The starting design was a 79-residue minibinder that laid its first and third helices against carbon monoxide dehydrogenase from a Chloroflexota bacterium.

Target sequence, possibly a single domain of the enzyme: MKLEHRVAVDAPRAKVWAVLMDLPVAARCVPGTREVAPDGEGVRGTLDVRVGPVKLALGGTVAIESRNEAAGTARLRADAEDRRIGGSVRALVDLAVSGDAPTELRITTDVAILGRIGELGQPLIARQAEKVLAGFAECLRATVAAR

Starting binder: SSKEDALESLFMIAMRLAREVEENINGMSRERKRIIISRLLLALREFARIAGPGSEYFRSFRNAASNIIRRVRRVRSSQ

Structure prediction before any mutation:
Amino acid sequence: MKLEHRVAVDAPRAKVWAVLMDLPVAARCVPGTREVAPDGEGVRGTLDVRVGPVKLALGGTVAIESRNEAAGTARLRADAEDRRIGGSVRALVDLAVSGDAPTELRITTDVAILGRIGELGQPLIARQAEKVLAGFAECLRATVAAR
Amino acid sequence: SSKEDALESLFMIAMRLAREVEENINGMSRERKRIIISRLLLALREFARIAGPGSEYFRSFRNAASNIIRRVRRVRSSQ
């Protein structure tokens, strides 16, 4: 399942990039996160989400797989699981920043779902994933503006 | 809400039954297969009553429950 978001941020590129690469800060912008803590160069935490009527608690990690500071690009890998219904989620997230005041952030996410979480069906899962990405974008914009 | 909690509970029942089917993929008794199918059909009726038979939530649940029923029918009856 692939998702794309474009976010315009009225700030210098370097400022937007610095917030994005500060993974604990960026992770706290994802709606429903709790217990976010550093995990090496990545983060760990829990994402509470609702897919249709079902509540999930996705515990896992996010790591930087690669980044290119000069190009303003990075690839992140998120791995999480829900113990209650059983299942796992992997997301490959490509970030690209371009422009400068305003900076455009392009977020491309490829989500793989394994196990019982998939039984909830793609339409409900996709809707929730879109809401999470939209909430992240809004929080990111506010977080950058406050700095 | 209590409505969403009831619907979640029905999903959880179906997921637990799906897990039982997977754990017994090599065979289960004919009686156990009937019990699982009966519970899924009852859950479908209750879900439709609570969420509405035309709702997106019910369509999702119906697809999940139907897949589990098909899997149960394919499991070898071991008696």
């Amino acid at each position: 399942m692939k998702l794309e978001h474009r976010v315009a941020v009225d700030a210098p590129r370097a400022k937007v990039w610095a917030v994005l690469m500060d993974l604990p800060v960026a992770a706290r912008c994802v709606p429903g996160t709790r217990e976010v803590a550093p995990d090496g160069e990545g983060v760990r935490g829990t994402l509470d989400v609702r897919v249709g009527p079902v509540k999930l608690a996705l515990g896992g990690t996010v790591a930087i797989e690669s980044r290119n500071e000069a190009a303003g690009t990075a690839r992140l890998r998120a791995d999480a699981e829900d113990r209650r219904i059983g299942g796992s989620v992997r997301a490959l997230v490509d970030l690209a920043v371009s422009g400068d005041a305003p900076t455009e952030l392009r977020i491309t996410t490829d989500v793989a779902i394994l196990g019982r979480i998939g039984e909830l069906g793609q339409p409900l899962i996709a809707r929730q994933a879109e809401k999470v990405l939209a909430g992240f974008a809004e929080c990111l914009r506010a977080t950058v503006a406050a700095r | 809400s209590s409505k969403e909690d009831a619907l979640e509970s029905l999903f959880m029942i179906a997921m637990r039954l799906a897990r039982e089917v997977e754990e017994n993929i090599n065979g289960m008794s004919r009686e156990r297969k009937r019990i699982i199918i009966s519970r899924l059909l009852l859950a479908l009726r209750e879900f439709a009553r609570i969420a509405g038979p035309g709702s997106e939530y019910f369509r999702s649940f119906r697809n999940a429950a139907s897949n589990i029923i098909r899997r149960v029918r394919r499991v070898r009856s071991s008696q």

All structures and binding outcomes here were predicted by computer from a model's assessment of the interface, and none was measured.

On binder helix 1, Leu7, Phe11 and Met12 covered a nonpolar patch formed by target Pro53, Val54, Ile85 and Leu120, while Met15 lay against target Arg116 and Glu119. Binder Glu4, Glu8 and Glu22 formed salt bridges with target Arg50, Arg84 and Arg116, respectively. From helix 3, Glu56, Tyr57 and Ser60 gathered around target Leu124, and binder Arg71 paired with target Glu119.

The first variant was E56F+N67A. Binder Glu56 had touched target Leu124 and paired with Arg127, whereas binder Asn67 had no steady partner. Predicted binding was far weaker, and the starting design remained the incumbent, the best so far. The variant could not be placed reliably on the target. Losing the salt bridge may have contributed, since phenylalanine cannot offset an arginine's charge.

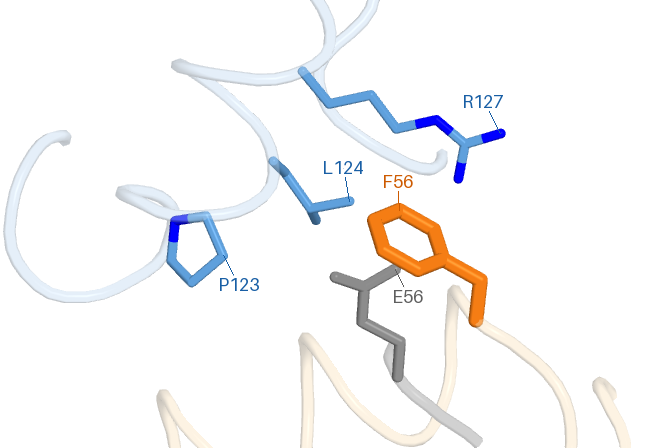
E56F beside target Pro123, Leu124 and Arg127, with the old side chain in gray, the new one in orange and target residues in blue. In every panel, a dashed line is a polar contact in that particular model; the description keeps to bonds found in a majority of the models.

E8Q+M12I altered helix 1. Binder Glu8 had rested on target Pro53 and Val54, hydrogen-bonded to the Lys55 backbone and paired with Arg84; binder Met12 had touched target Ile85. The predicted effect was negative. No dependable binding mode emerged, but glutamine keeps glutamate's shape without its charge, so the pairing with target Arg84 was a plausible casualty.

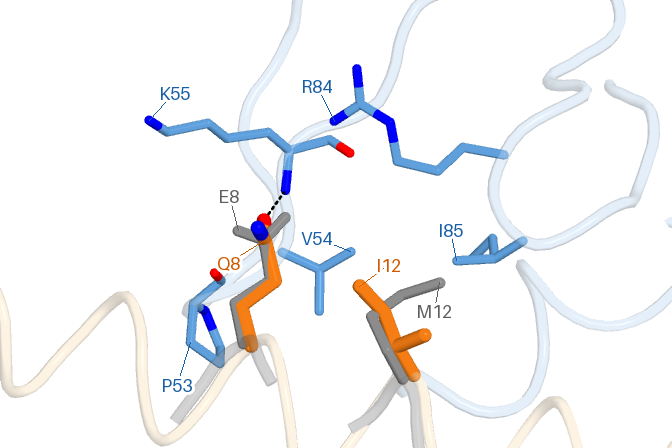
E8Q+M12I with target Pro53, Val54, Lys55, Arg84 and Ile85.

In E4I+A64E, the binder residues replaced were Glu4, the partner of target Arg50, and Ala64, which grazed target Glu119. Predicted affinity fell sharply. The new contacts were uncertain, though removing one salt bridge and putting an acid beside another acid could both have been costly.

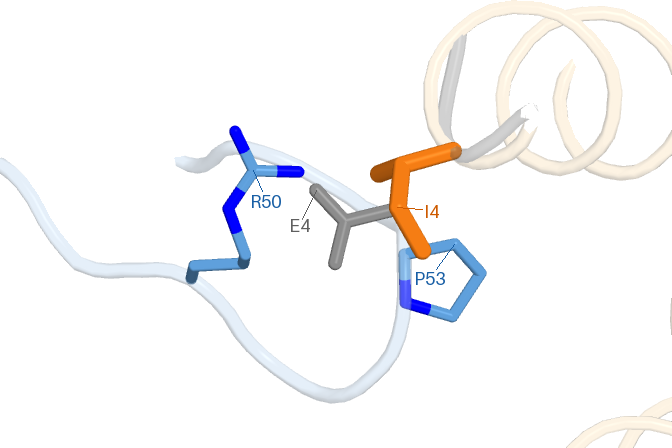
E4I overlaid on the earlier design's pose, near target Arg50 and Pro53.

M12I+R19Y+A64M changed the binder's Met12, on target Ile85, along with its Arg19 and Ala64, which only brushed target Arg116 and Glu119, respectively. This was a better predicted binder and became the incumbent. Ile12 kept the contact with target Ile85, Tyr19 settled against target Arg116, and Met64 reached target Glu119. Elsewhere, binder Asp5 gained a salt bridge to target Lys55 and Ala18 met target Glu119, while the binder lost contacts from Met15 to target Glu119, Glu22 to target Arg116 and Glu56 to target Leu124. Fuller packing and one less positive charge near target Arg116 probably helped, although no single mutation could be credited.

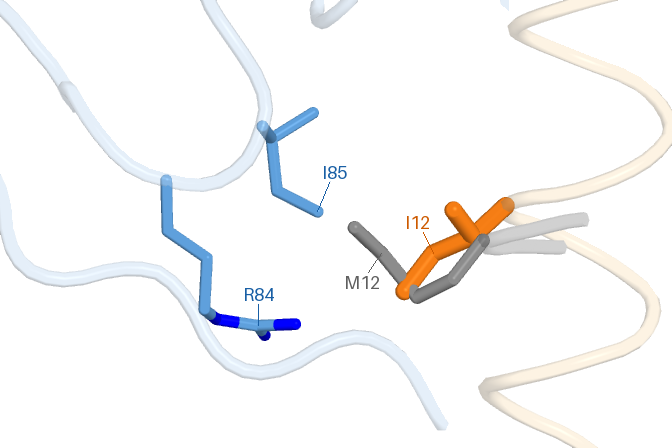
M12I next to target Arg84 and Ile85.

D5L+Y57M replaced binder Asp5, now paired with target Lys55, and binder Tyr57, which lay over target Gly52 and Pro53 and hydrogen-bonded to the glycine's backbone. The pair was computed to be unfavorable. Leu5 found no lasting contact, and Met57 preserved the packing without the hydrogen bond. The loss of these polar interactions was the likely cause.

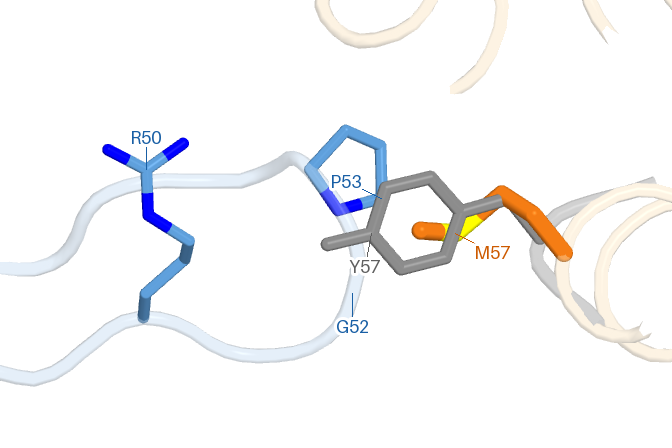
Y57M with target Arg50, Gly52 and Pro53.

Next came F11L+E56D. The ring of binder Phe11 had spanned target Pro53, Val54 and Leu120, and binder Glu56 had paired with target Arg127. Predicted binding was much weaker than the incumbent's, with no trustworthy pose. Both mutations kept the chemical class but reduced the size, so leucine may have underfilled the nonpolar patch, or aspartate may have fallen short of the arginine.

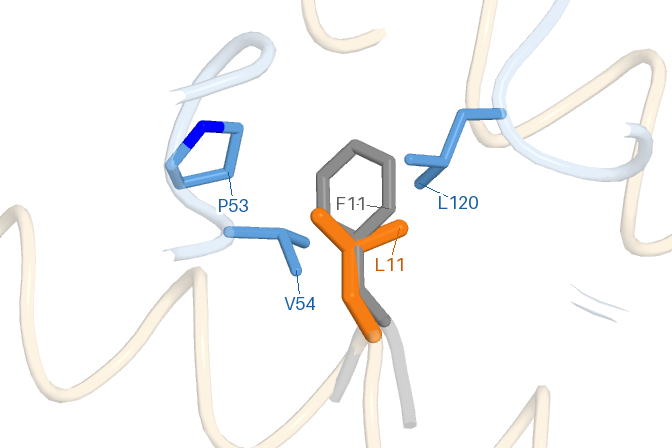
F11L among target Pro53, Val54 and Leu120.

E8S+F11Y+R16D involved three binder residues: Glu8, which engaged target Pro53 through Lys55 and Arg84; Phe11, on the nonpolar patch; and Arg16, which had no consistent contact. Predicted affinity fell. Tyr11 retained the ring's packing, and Asp16 formed a salt bridge with target Arg116. Ser8, however, reached only target Pro53, touching it and hydrogen-bonding to its backbone, and binder Asp5 lost its bridge to target Lys55. The new ion pair apparently did not repay these losses, though the tyrosine hydroxyl may also have carried a cost.

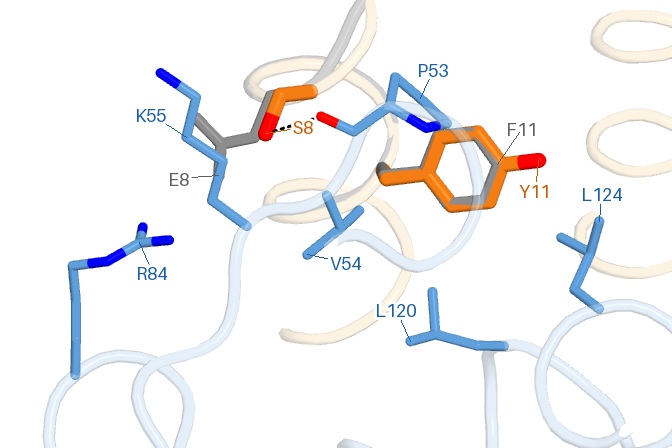
F11Y and E8S with target Pro53, Val54, Lys55, Arg84, Leu120 and Leu124.

M15F+Y57G exchanged binder Met15, then against target Arg116 and Leu120, and binder Tyr57, over target Gly52 and Pro53. The predicted effect was strongly negative, and the binder's placement was unresolved. Glycine removes all side-chain packing and tends to destabilize helices, while a rigid phenyl ring might not have fitted where flexible methionine did.

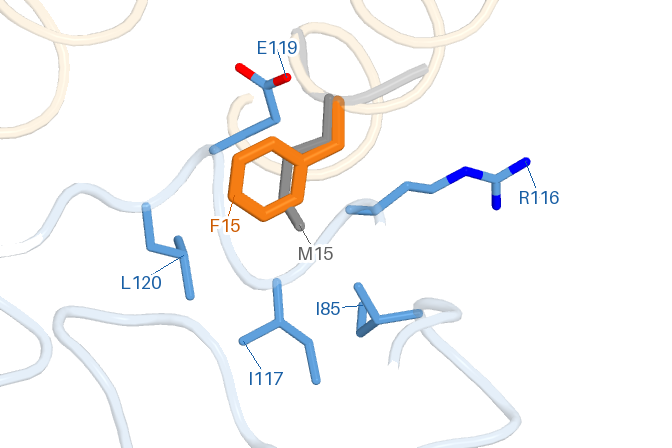
M15F superimposed on the earlier design's pose, with target Ile85, Arg116, Ile117, Glu119 and Leu120.

Y19H+S60D acted on binder Tyr19, which leaned on target Arg116, and binder Ser60, which touched target Leu124. Predicted affinity rose substantially, making this the new incumbent. His19 stayed against target Arg116, and Asp60 kept the leucine contact while adding a salt bridge to target Arg127. Binder Met15 shifted from target Arg116 to Glu119, and binder Tyr57 lost its hydrogen bond. A second acid at target Arg127, alongside binder Glu56, was the most evident explanation, but S60D was never tested alone.

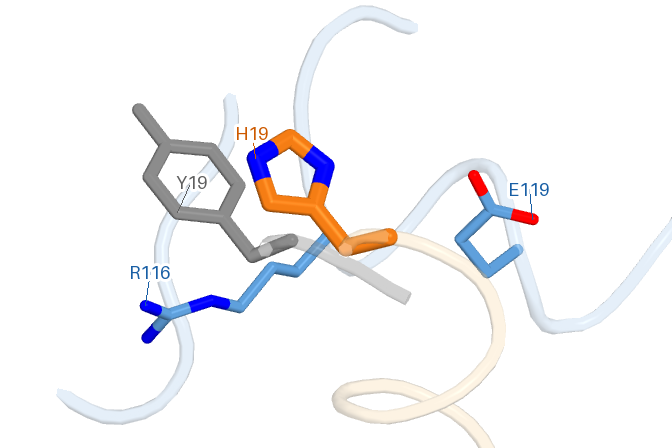
Y19H beside target Arg116 and Glu119.

In E8Y+A18R, tyrosine took the place of binder Glu8, with its hold on the target's Lys55 backbone and Arg84, and arginine replaced binder Ala18, which sat against target Glu119. The result was a far poorer predicted binder, for which no clear pose was found. Arginine might in principle have paired with the target glutamate, but its bulk, or the loss of the acid at position 8, may have outweighed any attraction.

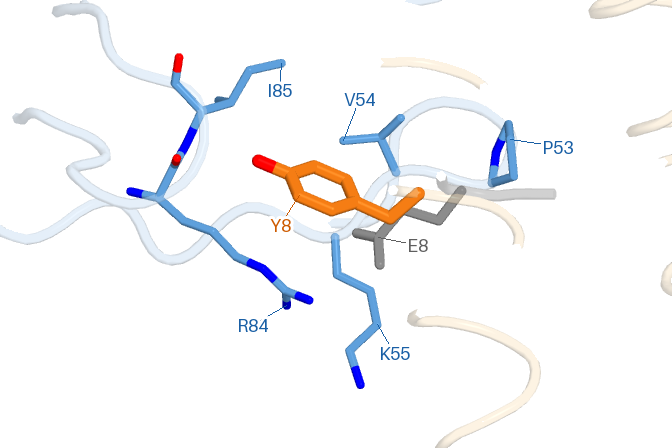
E8Y with target Pro53, Val54, Lys55, Arg84 and Ile85.

E8V+M15H substituted the same binder glutamate together with Met15, which now rested on target Glu119 and Leu120. The combination was computed to be highly unfavorable, and its contacts could not be assigned. Valine's side chain can make neither a hydrogen bond nor a salt bridge, and histidine was perhaps too polar to sit beside the target leucine.

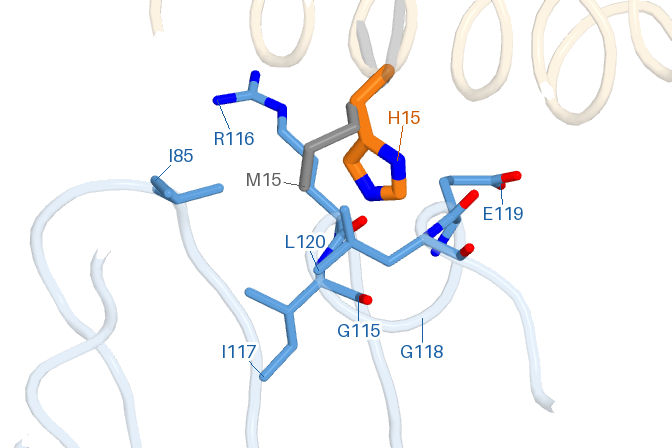
M15H laid onto the earlier design's pose, with target Ile85 and Gly115 through Leu120.

R16K+H19K+E56V changed binder Arg16 and His19, both in contact with target Arg116 in the incumbent, and binder Glu56, a partner of target Arg127. Predicted binding was weaker. The two lysines only skimmed target Arg116, and Val56 made no stable contact. Lost packing, extra positive charge near an arginine and the missing salt bridge were all plausible contributors.

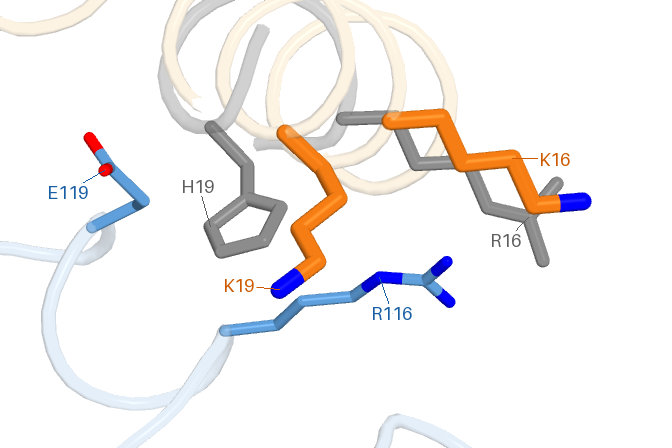
H19K and R16K near target Arg116 and Glu119.

A18G+H19Y removed the methyl group that binder Ala18 had placed against target Glu119 and returned tyrosine to position 19, where histidine had touched target Arg116. The predicted effect was positive, and the variant took over as incumbent. Gly18 scarcely met target Glu119, but Tyr19 covered both target Gly115 and Arg116, and binder Met15 gained contacts with target Val54 and Ile85. Glycine may have made room for helix 1 to settle more snugly, with the larger ring adding surface; the two effects were not separated.

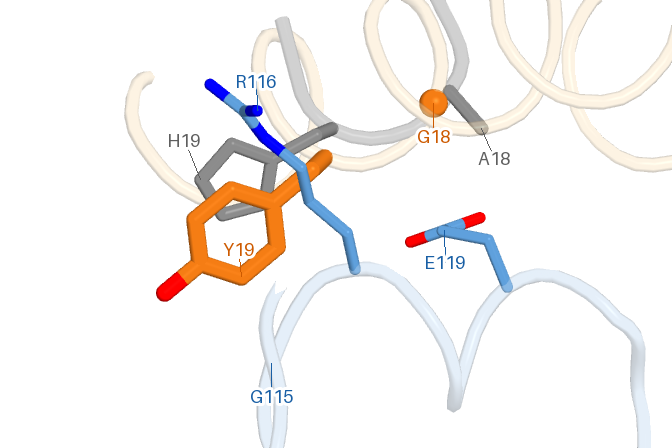
A18G+H19Y with target Gly115, Arg116 and Glu119.

E4D+I12L shortened binder Glu4, paired with target Arg50, and moved the branch point of binder Ile12, on target Ile85. Predicted affinity was essentially unchanged, so the incumbent stayed. Asp4 made only glancing contact with target Arg50 and Pro53, Leu12 still touched target Ile85, and binder Met15 lost its contacts with target Val54 and Ile85. This suggested that neither the salt bridge nor those extra methionine contacts were essential.

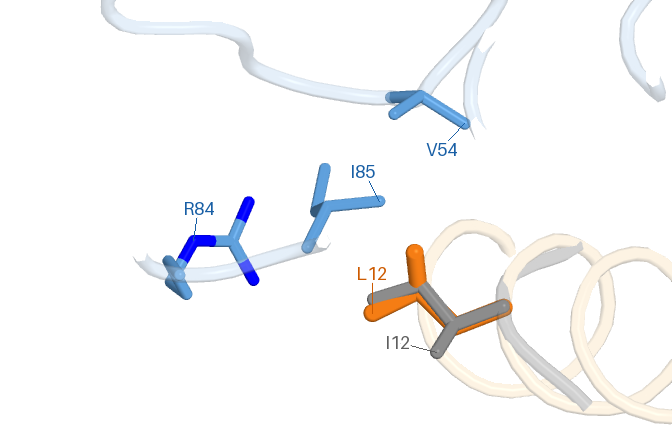
I12L beside target Val54, Arg84 and Ile85.

L7R+Y57W changed two binder residues touching target Pro53: Leu7 from helix 1, and Tyr57 from helix 3, which also covered target Gly52. Predicted binding was far weaker. Trp57 kept both contacts, but Arg7 hardly reached the proline. Binder Asp5 lost its salt bridge, binder Met15 withdrew from target Val54 and Ile85, and binder Glu22 came near the like-charged target Glu119. A charge at the edge of the nonpolar patch, or the bulkier ring, may have nudged helix 1 out of place.

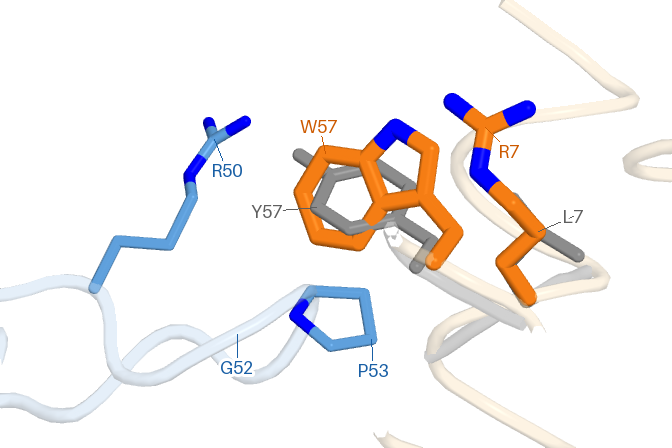
L7R+Y57W with target Arg50, Gly52 and Pro53.

Y57F+D60W took the hydroxyl from binder Tyr57, over target Gly52 and Pro53, and replaced binder Asp60, which touched target Leu124 and paired with Arg127. This variant was a poorer predicted binder. Phe57 packed as tyrosine had, and Trp60 spread over target Pro123, Leu124 and Arg127 without a salt bridge. Binder Met15 again lost target Val54 and Ile85. Broader packing seemed not to compensate for the missing charge, although the change at position 57 could have contributed.

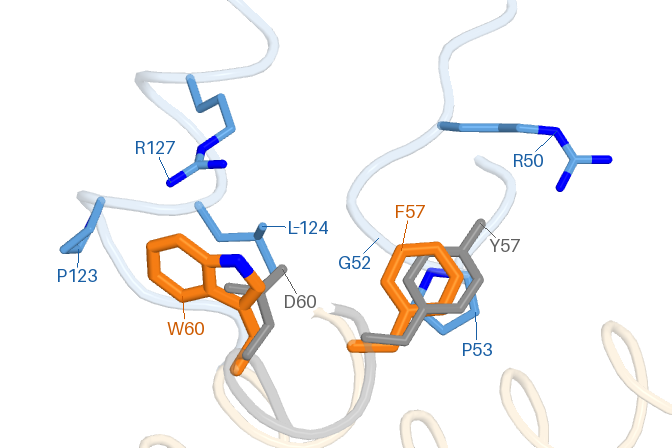
Y57F+D60W with target Arg50, Gly52, Pro53, Pro123, Leu124 and Arg127.

The best design overall was the incumbent established by A18G+H19Y. It differed from the start by M12I+A18G+R19Y+S60D+A64M and was a far better predicted binder, with a confidently modelled interface.

Final binder: SSKEDALESLFIIAMRLGYEVEENINGMSRERKRIIISRLLLALREFARIAGPGSEYFRDFRNMASNIIRRVRRVRSSQ

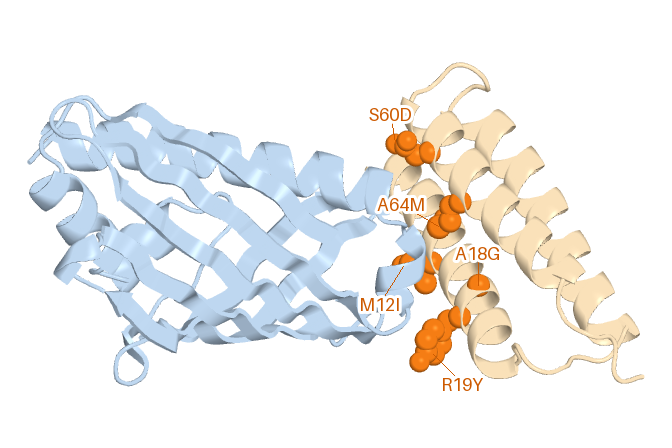
The final complex, with the target in pale blue, the binder in pale orange and side chains that differ from the start as orange spheres.

Taken together, the predictions favored a nonpolar center bordered by acids facing the target's basic residues. In the center, binder Leu7, Phe11, Ile12 and Met15 covered target Pro53, Val54, Ile85 and Leu120, with leucine apparently also acceptable at position 12. Binder Tyr57 lay over target Gly52 and Pro53. Around target Gly115, Arg116 and Glu119, the preferred binder combination was a ring at 19, a very small residue at 18 and methionine at 64, with the unvaried Arg71 supplying a salt bridge.

Among the binder's acids, the predictions favored glutamate at 8, reaching target Lys55 and Arg84, and Glu56 with Asp60 at target Arg127. Binder Asp5 added a bridge to target Lys55, while the bridge from position 4 seemed dispensable. Because mutations always came in groups, these assignments remained inferences. The changes to avoid, by the same predictions, were replacing binder Glu8 or Glu56, giving up the acid at 60, exchanging Phe11, Met15 or Tyr57, and introducing positive charge at 7, 18 or 19.